The target was the ATP synthase epsilon chain from Candidatus Pelagibacterales.

Target sequence: MSEKFKLEIITPEKSILKSEAAEVTLPSFEGEMGVLKDHIPLITFLRPGIISIKNENQNEKKFYVEEGIVEFSNNNLLILTSIIKDLENFEQNIVSKLLEEAEKKLRDDNSTDKEKYIISYKIDTLKQINQ

Starting minibinder sequence: NEPELSPAEQAELQAKWNAVFGRLYEQLKAGVERAKSDPSVTERFREGLRDSIEEAVAYARALGSEGYAEKFKPLLSQ

Folding the sequences together gives this model.
């Protein structure tokens, strides 16, 4: 019996990935969460973090996201996001620029407490990628 | 010159987004009705529900989906 499920990642403008996966790890608002075949139905939100996708051969693909909606049902995982970057193509100069901008925005007096909380997760993630 | 997606692909993509927003709305609405009708609902549940509705409004607005933002927003006044 197959231990895989269908996965699709889309933005409003295009399809980023359509494949099969054995396990997907998501940065949900409730914390890091793993999805396997036959996971119960869910809809949840993403916070800034890393999506990790493992196939049956345990090869792993990673994406940086800043936000999104995730839906799992009928062994189909659908990830909707507007800001996503494949870590294989995430150049360090771009990571550094995003980190600098996020740190600057964290100090912005016009940012709400909730916005600053989300920016802190973004900063933590970008620092982790930068290592 | 040519759009990156065909009209059929764009319609399919739009339909997926709309379907997820629709199912999210029904899930949040059901949570609101439960919070109103079931006195055993915890404060943590109410807090999480409010946070989820606020995220739905913010995300819909960020994507330019004002119709869904206006659909979600009244749930906050419950």
């Amino acid at each position: 019996m197959s231990e895989k499920f269908k996965l699709e990642i889309i933005t409003p403008e295009k399809s980023i990935l359509k494949s099969e996966a054995a396990e997907v790890t998501l940065p949900s608002f409730e914390g890091e969460m793993g999805v396997l075949k036959d996971h119960i139905p869910l809809i949840t939100f993403l916070r800034p973090g890393i999506i990790s996708i493992k196939n049956e051969n345990q090869n792993e693909k990673k994406f940086y996201v800043e936000e999104g909606i995730v839906e799992f049902s009928n062994n189909n995982l659908l990830i909707l996001t507007s800001i996503i970057k494949d870590l294989e193509n995430f150049e360090q100069n771009i990571v550094s620029k995003l980190l600098e901008e996020a740190e600057k925005k964290l100090r912005d007096d016009n940012s709400t407490d909730k916005e600053k909380y989300i920016i802190s997760y973004k900063i933590d993630t970008l620092k982790q990628i930068n290592q | 010159n040519e759009p990156e997606l065909s009209p059929a692909e764009q319609a399919e993509l739009q339909a997926k987004w709309n379907a997820v927003f629709g199912r999210l709305y029904e899930q949040l609405k059901a949570g609101v009705e439960r919070a109103k009708s079931d006195p055993s609902v915890t404060e943590r549940f109410r807090e999480g529900l409010r946070d989820s509705i606020e995220e739905a409004v913010a995300y819909a607005r960020a994507l330019g989906s004002e119709g869904y933002a206006e659909k979600f927003k009244p749930l906050l006044s419950q």

All structures and binding outcomes described here were predicted by computation, and none was measured in an experiment.

The first variant combined the binder substitutions R23E, E55D and Y59H, and computed binding went down. In the starting design, R23 on helix 1 formed a salt bridge with target E71. On helix 2, E55 lay against target F29 and F45 and paired with K114, while Y59 covered target E67, G68 and I69. The variant had no reliable predicted pose, and the effects of one reversed charge and two smaller side chains could not be separated. The starting design remained the current lead.

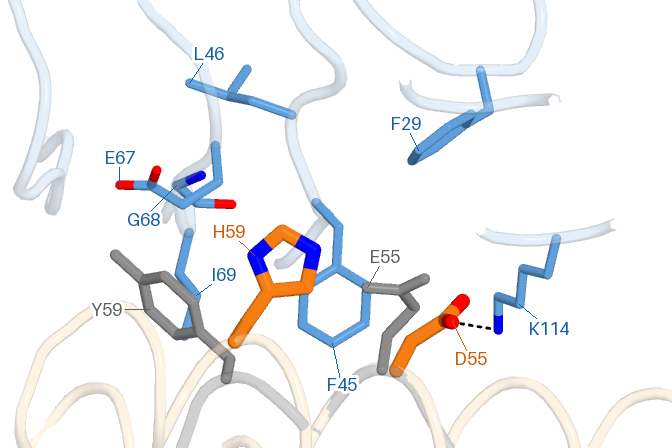
Y59H and E55D near target F29, F45, E67 and K114, with old side chains in gray, new ones in orange and target residues in blue. Only one of the repeated predictions is pictured each time, with dashes for its possible hydrogen bonds; the description keeps to bonds found in a majority of the models.

With L63N alone, computed binding stayed about level. The leucine, on helix 2, had only grazed target P12 and S82, and the asparagine made a hydrogen bond to S82. A polar contact apparently stood in for a marginal nonpolar one, and the substitution was not kept.

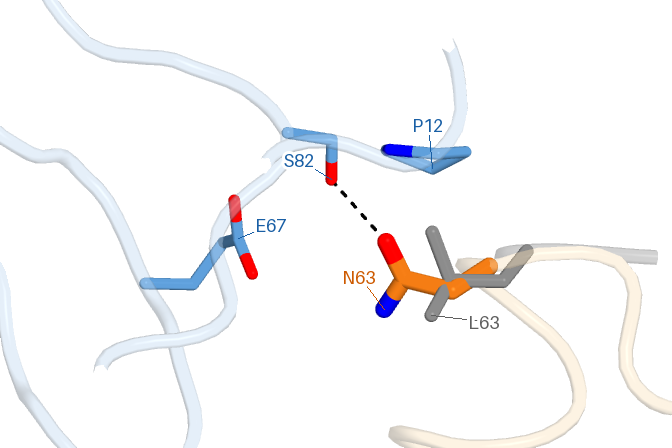
L63N beside target P12, E67 and S82.

R23A, E54Q and L63F together lowered computed binding. Alanine could not preserve the salt bridge to target E71, while E54 had only brushed target K114 and L63 had sat at the rim of the interface. No dependable pose emerged to show which change mattered.

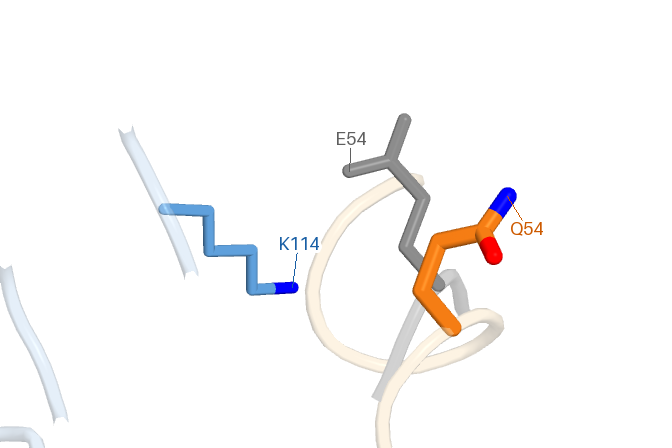
E54Q near target K114, with the variant laid onto the current lead's pose.

The next variant carried L13Y, K16H and V20T, all on helix 1, and computed binding hardly moved. Originally L13 rested on target I10, E13 and K14, K16 paired with target E8, and V20 met target L78 and L80. The binder now sat differently, with H16 hydrogen-bonded to target E30, T20 against target F45 and Y13 lacking a consistent partner. This result therefore said little about what the original site tolerated, and the current lead was retained.

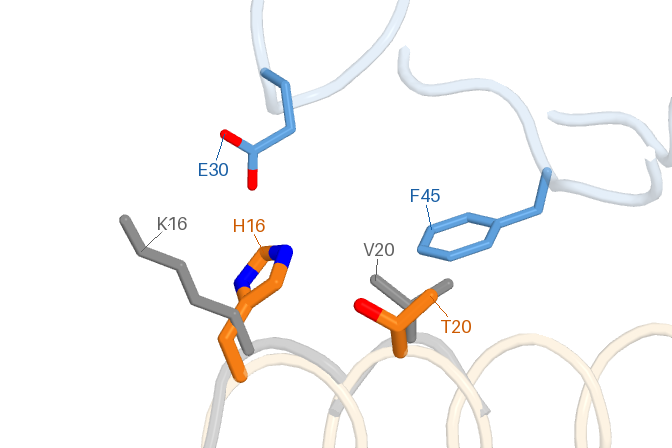
K16H and V20T near target E30 and F45, with the old binder laid onto the new pose.

When R23M, D51V and Y59P were introduced, computed binding fell. Methionine removed the charge that had paired with target E71, and valine replaced an aspartate at the edge of contact with target K114. Proline removed the ring covering target E67 to I69 and, lacking a backbone NH, may also have disturbed helix 2. Without a trustworthy pose, these remained possible causes only.

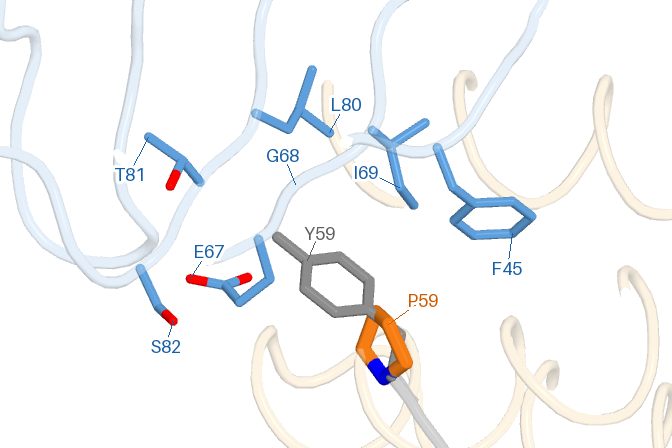
Y59P near target F45, E67, G68 and I69, with the variant laid onto the current lead's pose.

The single substitution K16N sent computed binding down. The lysine had formed a salt bridge with target E8, despite lying near the like charge of target K18, and the variant could not be placed with confidence. Asparagine is shorter and neutral, so loss of that charge pair was a likely cause.

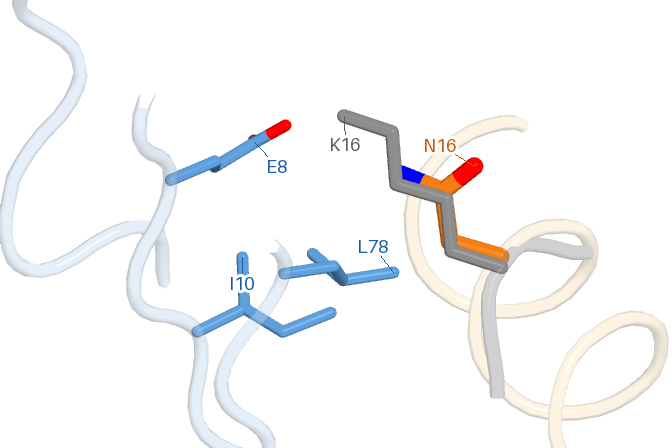
K16N beside target E8, I10 and L78.

At the same position, K16R left computed binding essentially unchanged. Arginine preserved the salt bridge to target E8, and binder L5 gained contact with target E13. Together with the asparagine result, this suggested that the original pose favored a long, positive side chain here. The current lead kept its lysine.

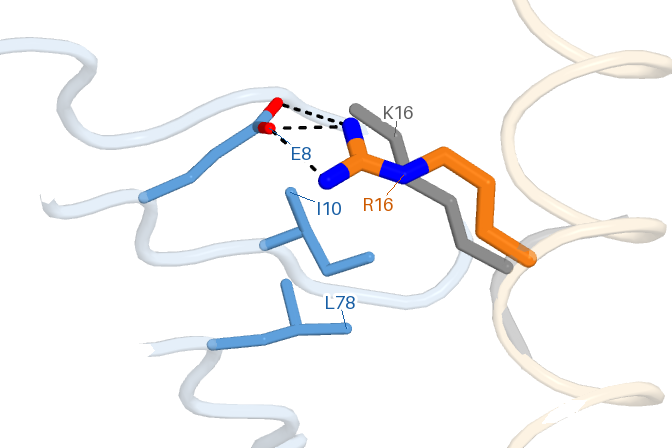
K16R beside target E8, I10 and L78.

Combining R23Y, L24E and A56L reduced computed binding. L24 had nestled against target I43 and F45, a nonpolar surface where a carboxylate would probably be costly to bury. Tyrosine also gave up the charge pairing with target E71, and leucine added bulk where A56 had just reached target F45. No credible pose distinguished these effects.

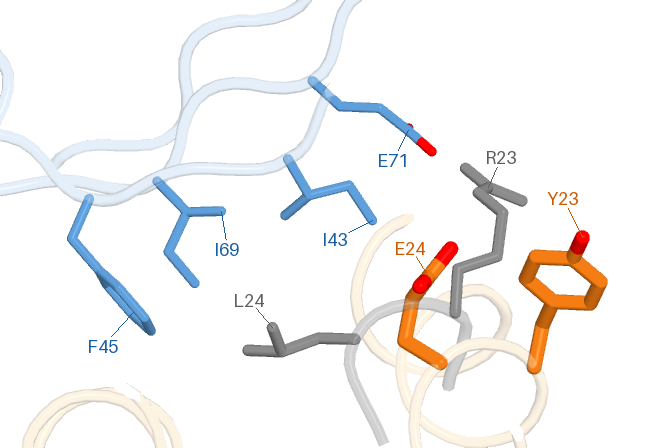
R23Y and L24E near target I43, F45 and E71, with the variant laid onto the current lead's pose.

For L24N, Q27V and L63G, computed binding went down. Q27 had made only glancing contact with target I43, as had L63 with target P12 and S82, and the variant had no settled pose. Both variants with a polar residue at binder position 24 had now fared worse, consistent with a need for nonpolar packing against target I43 and F45, although neither isolated that substitution.

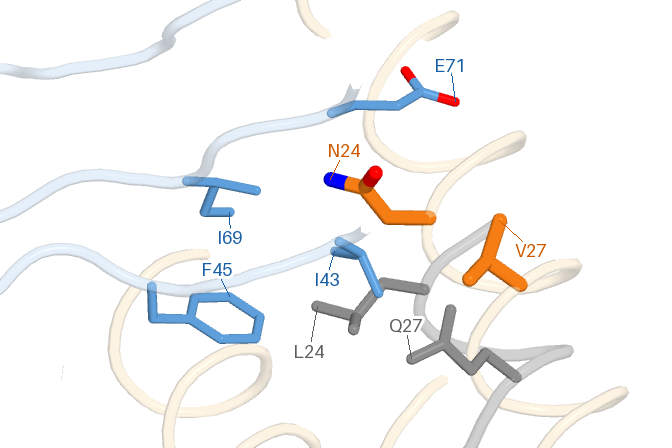
L24N and Q27V near target I43, F45, I69 and E71.

A variant with L5V, L13A and R23A showed about the same computed binding as the current lead. V5 and A13 both met target K14, but position 13 lost target I10 and E13, and A23 merely brushed target I43. Elsewhere, binder E12 formed a salt bridge with target K18 and binder V20 reached target E71, perhaps offsetting the losses. None of these substitutions was carried forward.

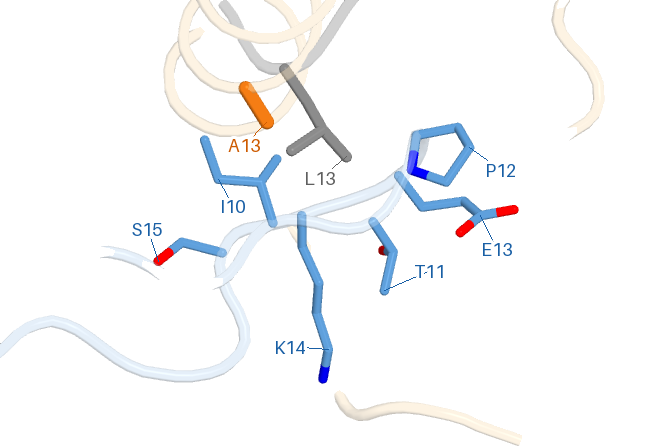
L13A beside target I10, E13 and K14.

R23G on its own made little difference to computed binding. The salt bridge to target E71 disappeared, and the binder adopted another pose in which G23 lay just within reach of target F45. Arginine stayed in the current lead, but its loss alone seemed insufficient to explain the earlier declines in variants that replaced it.

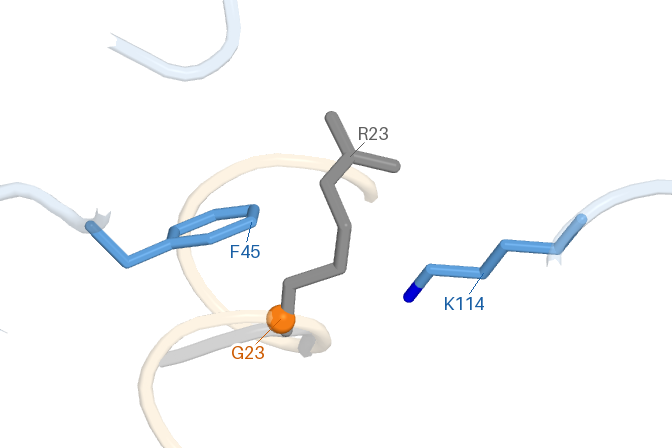
R23G with target F45 and K114, with the old binder laid onto the new pose.

With E4I, in the binder's N-terminal loop, computed binding went up. Neither glutamate nor isoleucine held a steady contact with the target, and the only gain was between binder V20 and target E71. The contacts did not readily explain the improvement. This variant became the current lead.

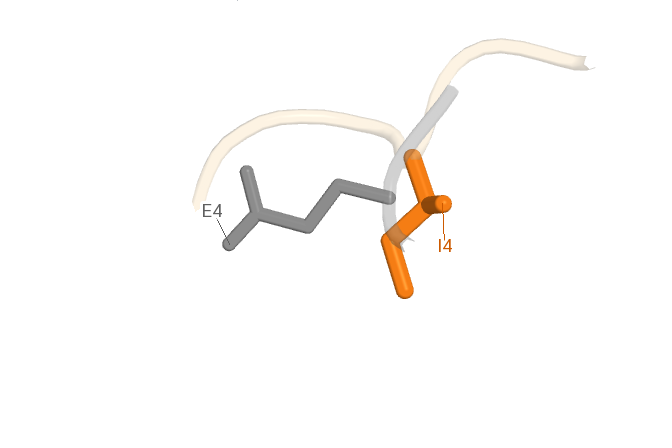
E4I, with no target residue close enough to be drawn.

Adding K16P, Y59W and A62S drove computed binding sharply down. In the current lead, K16 paired with target E8, and A62 skimmed target S82. Y59 lay against target F45, E67, G68 and I69 and hydrogen-bonded to the backbone of L46. Proline removed a charge and may have distorted helix 1, while tryptophan is bulkier than tyrosine and lacks its hydroxyl. No reliable pose was obtained, and the loss could not be assigned to one substitution.

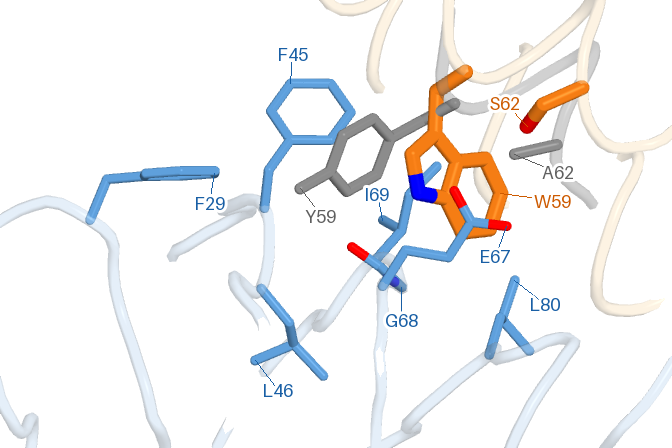
Y59W and A62S near target F45, L46, E67, G68 and I69.

The substitution E55I raised computed binding by a large margin. In the current lead, E55 had contacted target F45 without the salt bridge to K114 seen at the start. Isoleucine engaged both target F29 and F45, and a branched hydrocarbon probably suited these aromatic rings much better than a carboxylate did. Binder A56 also settled against target F45, binder F21 reached target L80 and binder E2 paired with target K14, although binder Y59 lost target I69. E55I joined E4I in the current lead.

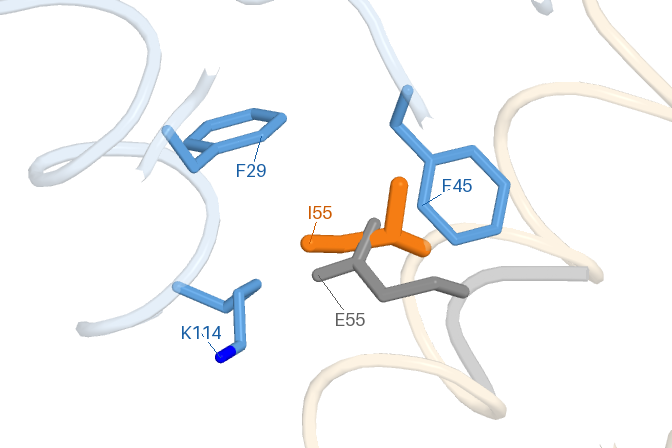
E55I beside target F29, F45 and K114.

After L13M, computed binding dropped. Methionine touched target I10, E13 and K14, where leucine had touched only K14. However, contacts between binder F21 and target L80 and between binder L63 and target E67 were lost. The local gain may have come at the expense of the fit elsewhere, and leucine was retained.

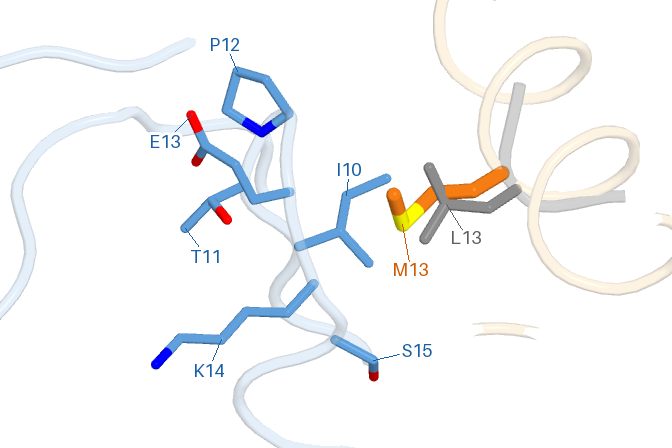
L13M beside target I10, E13 and K14.

The combination of E2N, W17A and A62G took computed binding down. W17, on helix 1, had spread across target I10, T11, P12 and L80, whereas alanine scarcely reached L80. N2 still touched target K14 but without a salt bridge, and position 62 remained peripheral. Binder Q27 lost a hydrogen bond to the backbone of target I43. New contacts from binder Y59 to target I69, and from binder L63 to target P12 and L80 in place of E67, apparently did not compensate.

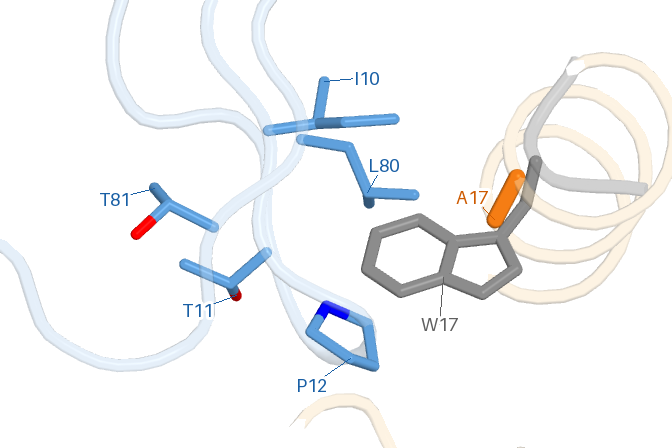
W17A beside target I10, T11, P12 and L80.

The combination of E2N, L5G and W17A took computed binding up. N2 exchanged the salt bridge for hydrogen bonds to target K14 and the backbone of S15, and lay against S15 and I16. G5 made a backbone-to-backbone hydrogen bond with target E13, which leucine had only grazed. A17 kept just target L80 of the tryptophan's partners. Binder Q10, K16 and V20 gained target E13, I10 and I69 respectively, while binder V20 and F21 left target L80 and Q27 lost its hydrogen bond.

This variant differed from the preceding one only in carrying L5G instead of A62G, so losing the tryptophan was tolerable in some settings. Glycine's flexibility may have let the binder's loop lie along the target strand, but L5G was never tested alone. All three substitutions entered the current lead.

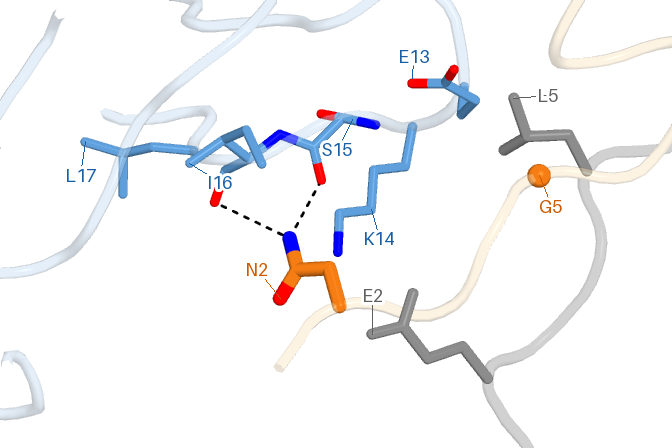
E2N and L5G near target E13, K14, S15 and I16, with the old binder laid onto the new pose.

With L13Y, computed binding held roughly steady. Leucine had met target I10 and K14, whereas tyrosine covered I10, T11, P12 and L80, the patch once occupied by binder W17. Binder K16 and V20 gained target L78 and L80 respectively. Against that, binder N2 lost its hydrogen bond to target S15, binder Q10 left target E13, and binder E12 approached the like charge of target E8. Gains and losses seemed to cancel, and the substitution was not kept.

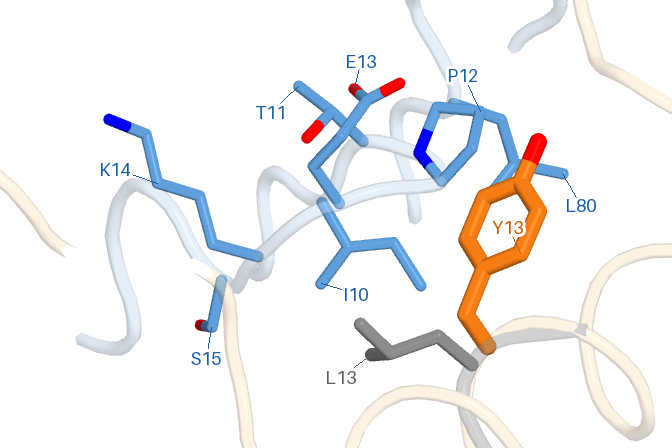
L13Y beside target I10, T11, P12 and L80.

The best design overall carried E2N, E4I, L5G, W17A and E55I. Its computed binding was far above that of the starting design, and its interface was predicted with confidence.

Final sequence: NNPIGSPAEQAELQAKANAVFGRLYEQLKAGVERAKSDPSVTERFREGLRDSIEIAVAYARALGSEGYAEKFKPLLSQ

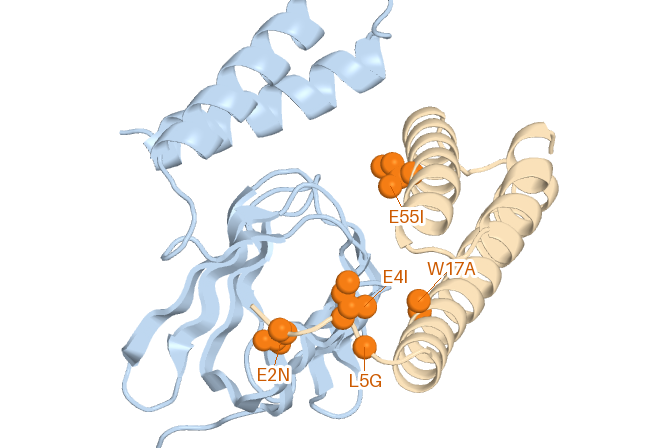
The whole final complex, with the target in pale blue, the binder in pale orange and side chains that differ from the start as orange spheres.

For this target, the predictions favored nonpolar cover over target F29, I43 and F45. Isoleucine at binder position 55 had the clearest support, accompanied by leucine at 24 and a small alanine at 56. Tyrosine at binder position 59 supplied both a ring against target F45, E67 and G68 and a hydrogen bond to the L46 backbone. Binder L13, A17, V20, F21 and L63 extended the nonpolar face across target I10, P12, I69 and L80.

Around that core, the predictions favored lysine or arginine at binder position 16, opposite target E8, and a loop with N2 and G5 hydrogen-bonded along target E13 to S15. Isoleucine at 4 helped for no evident structural reason. Binder R23 paired with target E71 but appeared replaceable, while binder D51 and E54 paired with target K114 and were never tested singly. The predictions argued against glutamate at binder position 55, asparagine at 16 and methionine at 13. With less certainty, because the evidence came from combined substitutions, they also disfavored polar residues at 24, replacement of Y59 and proline within either interface helix.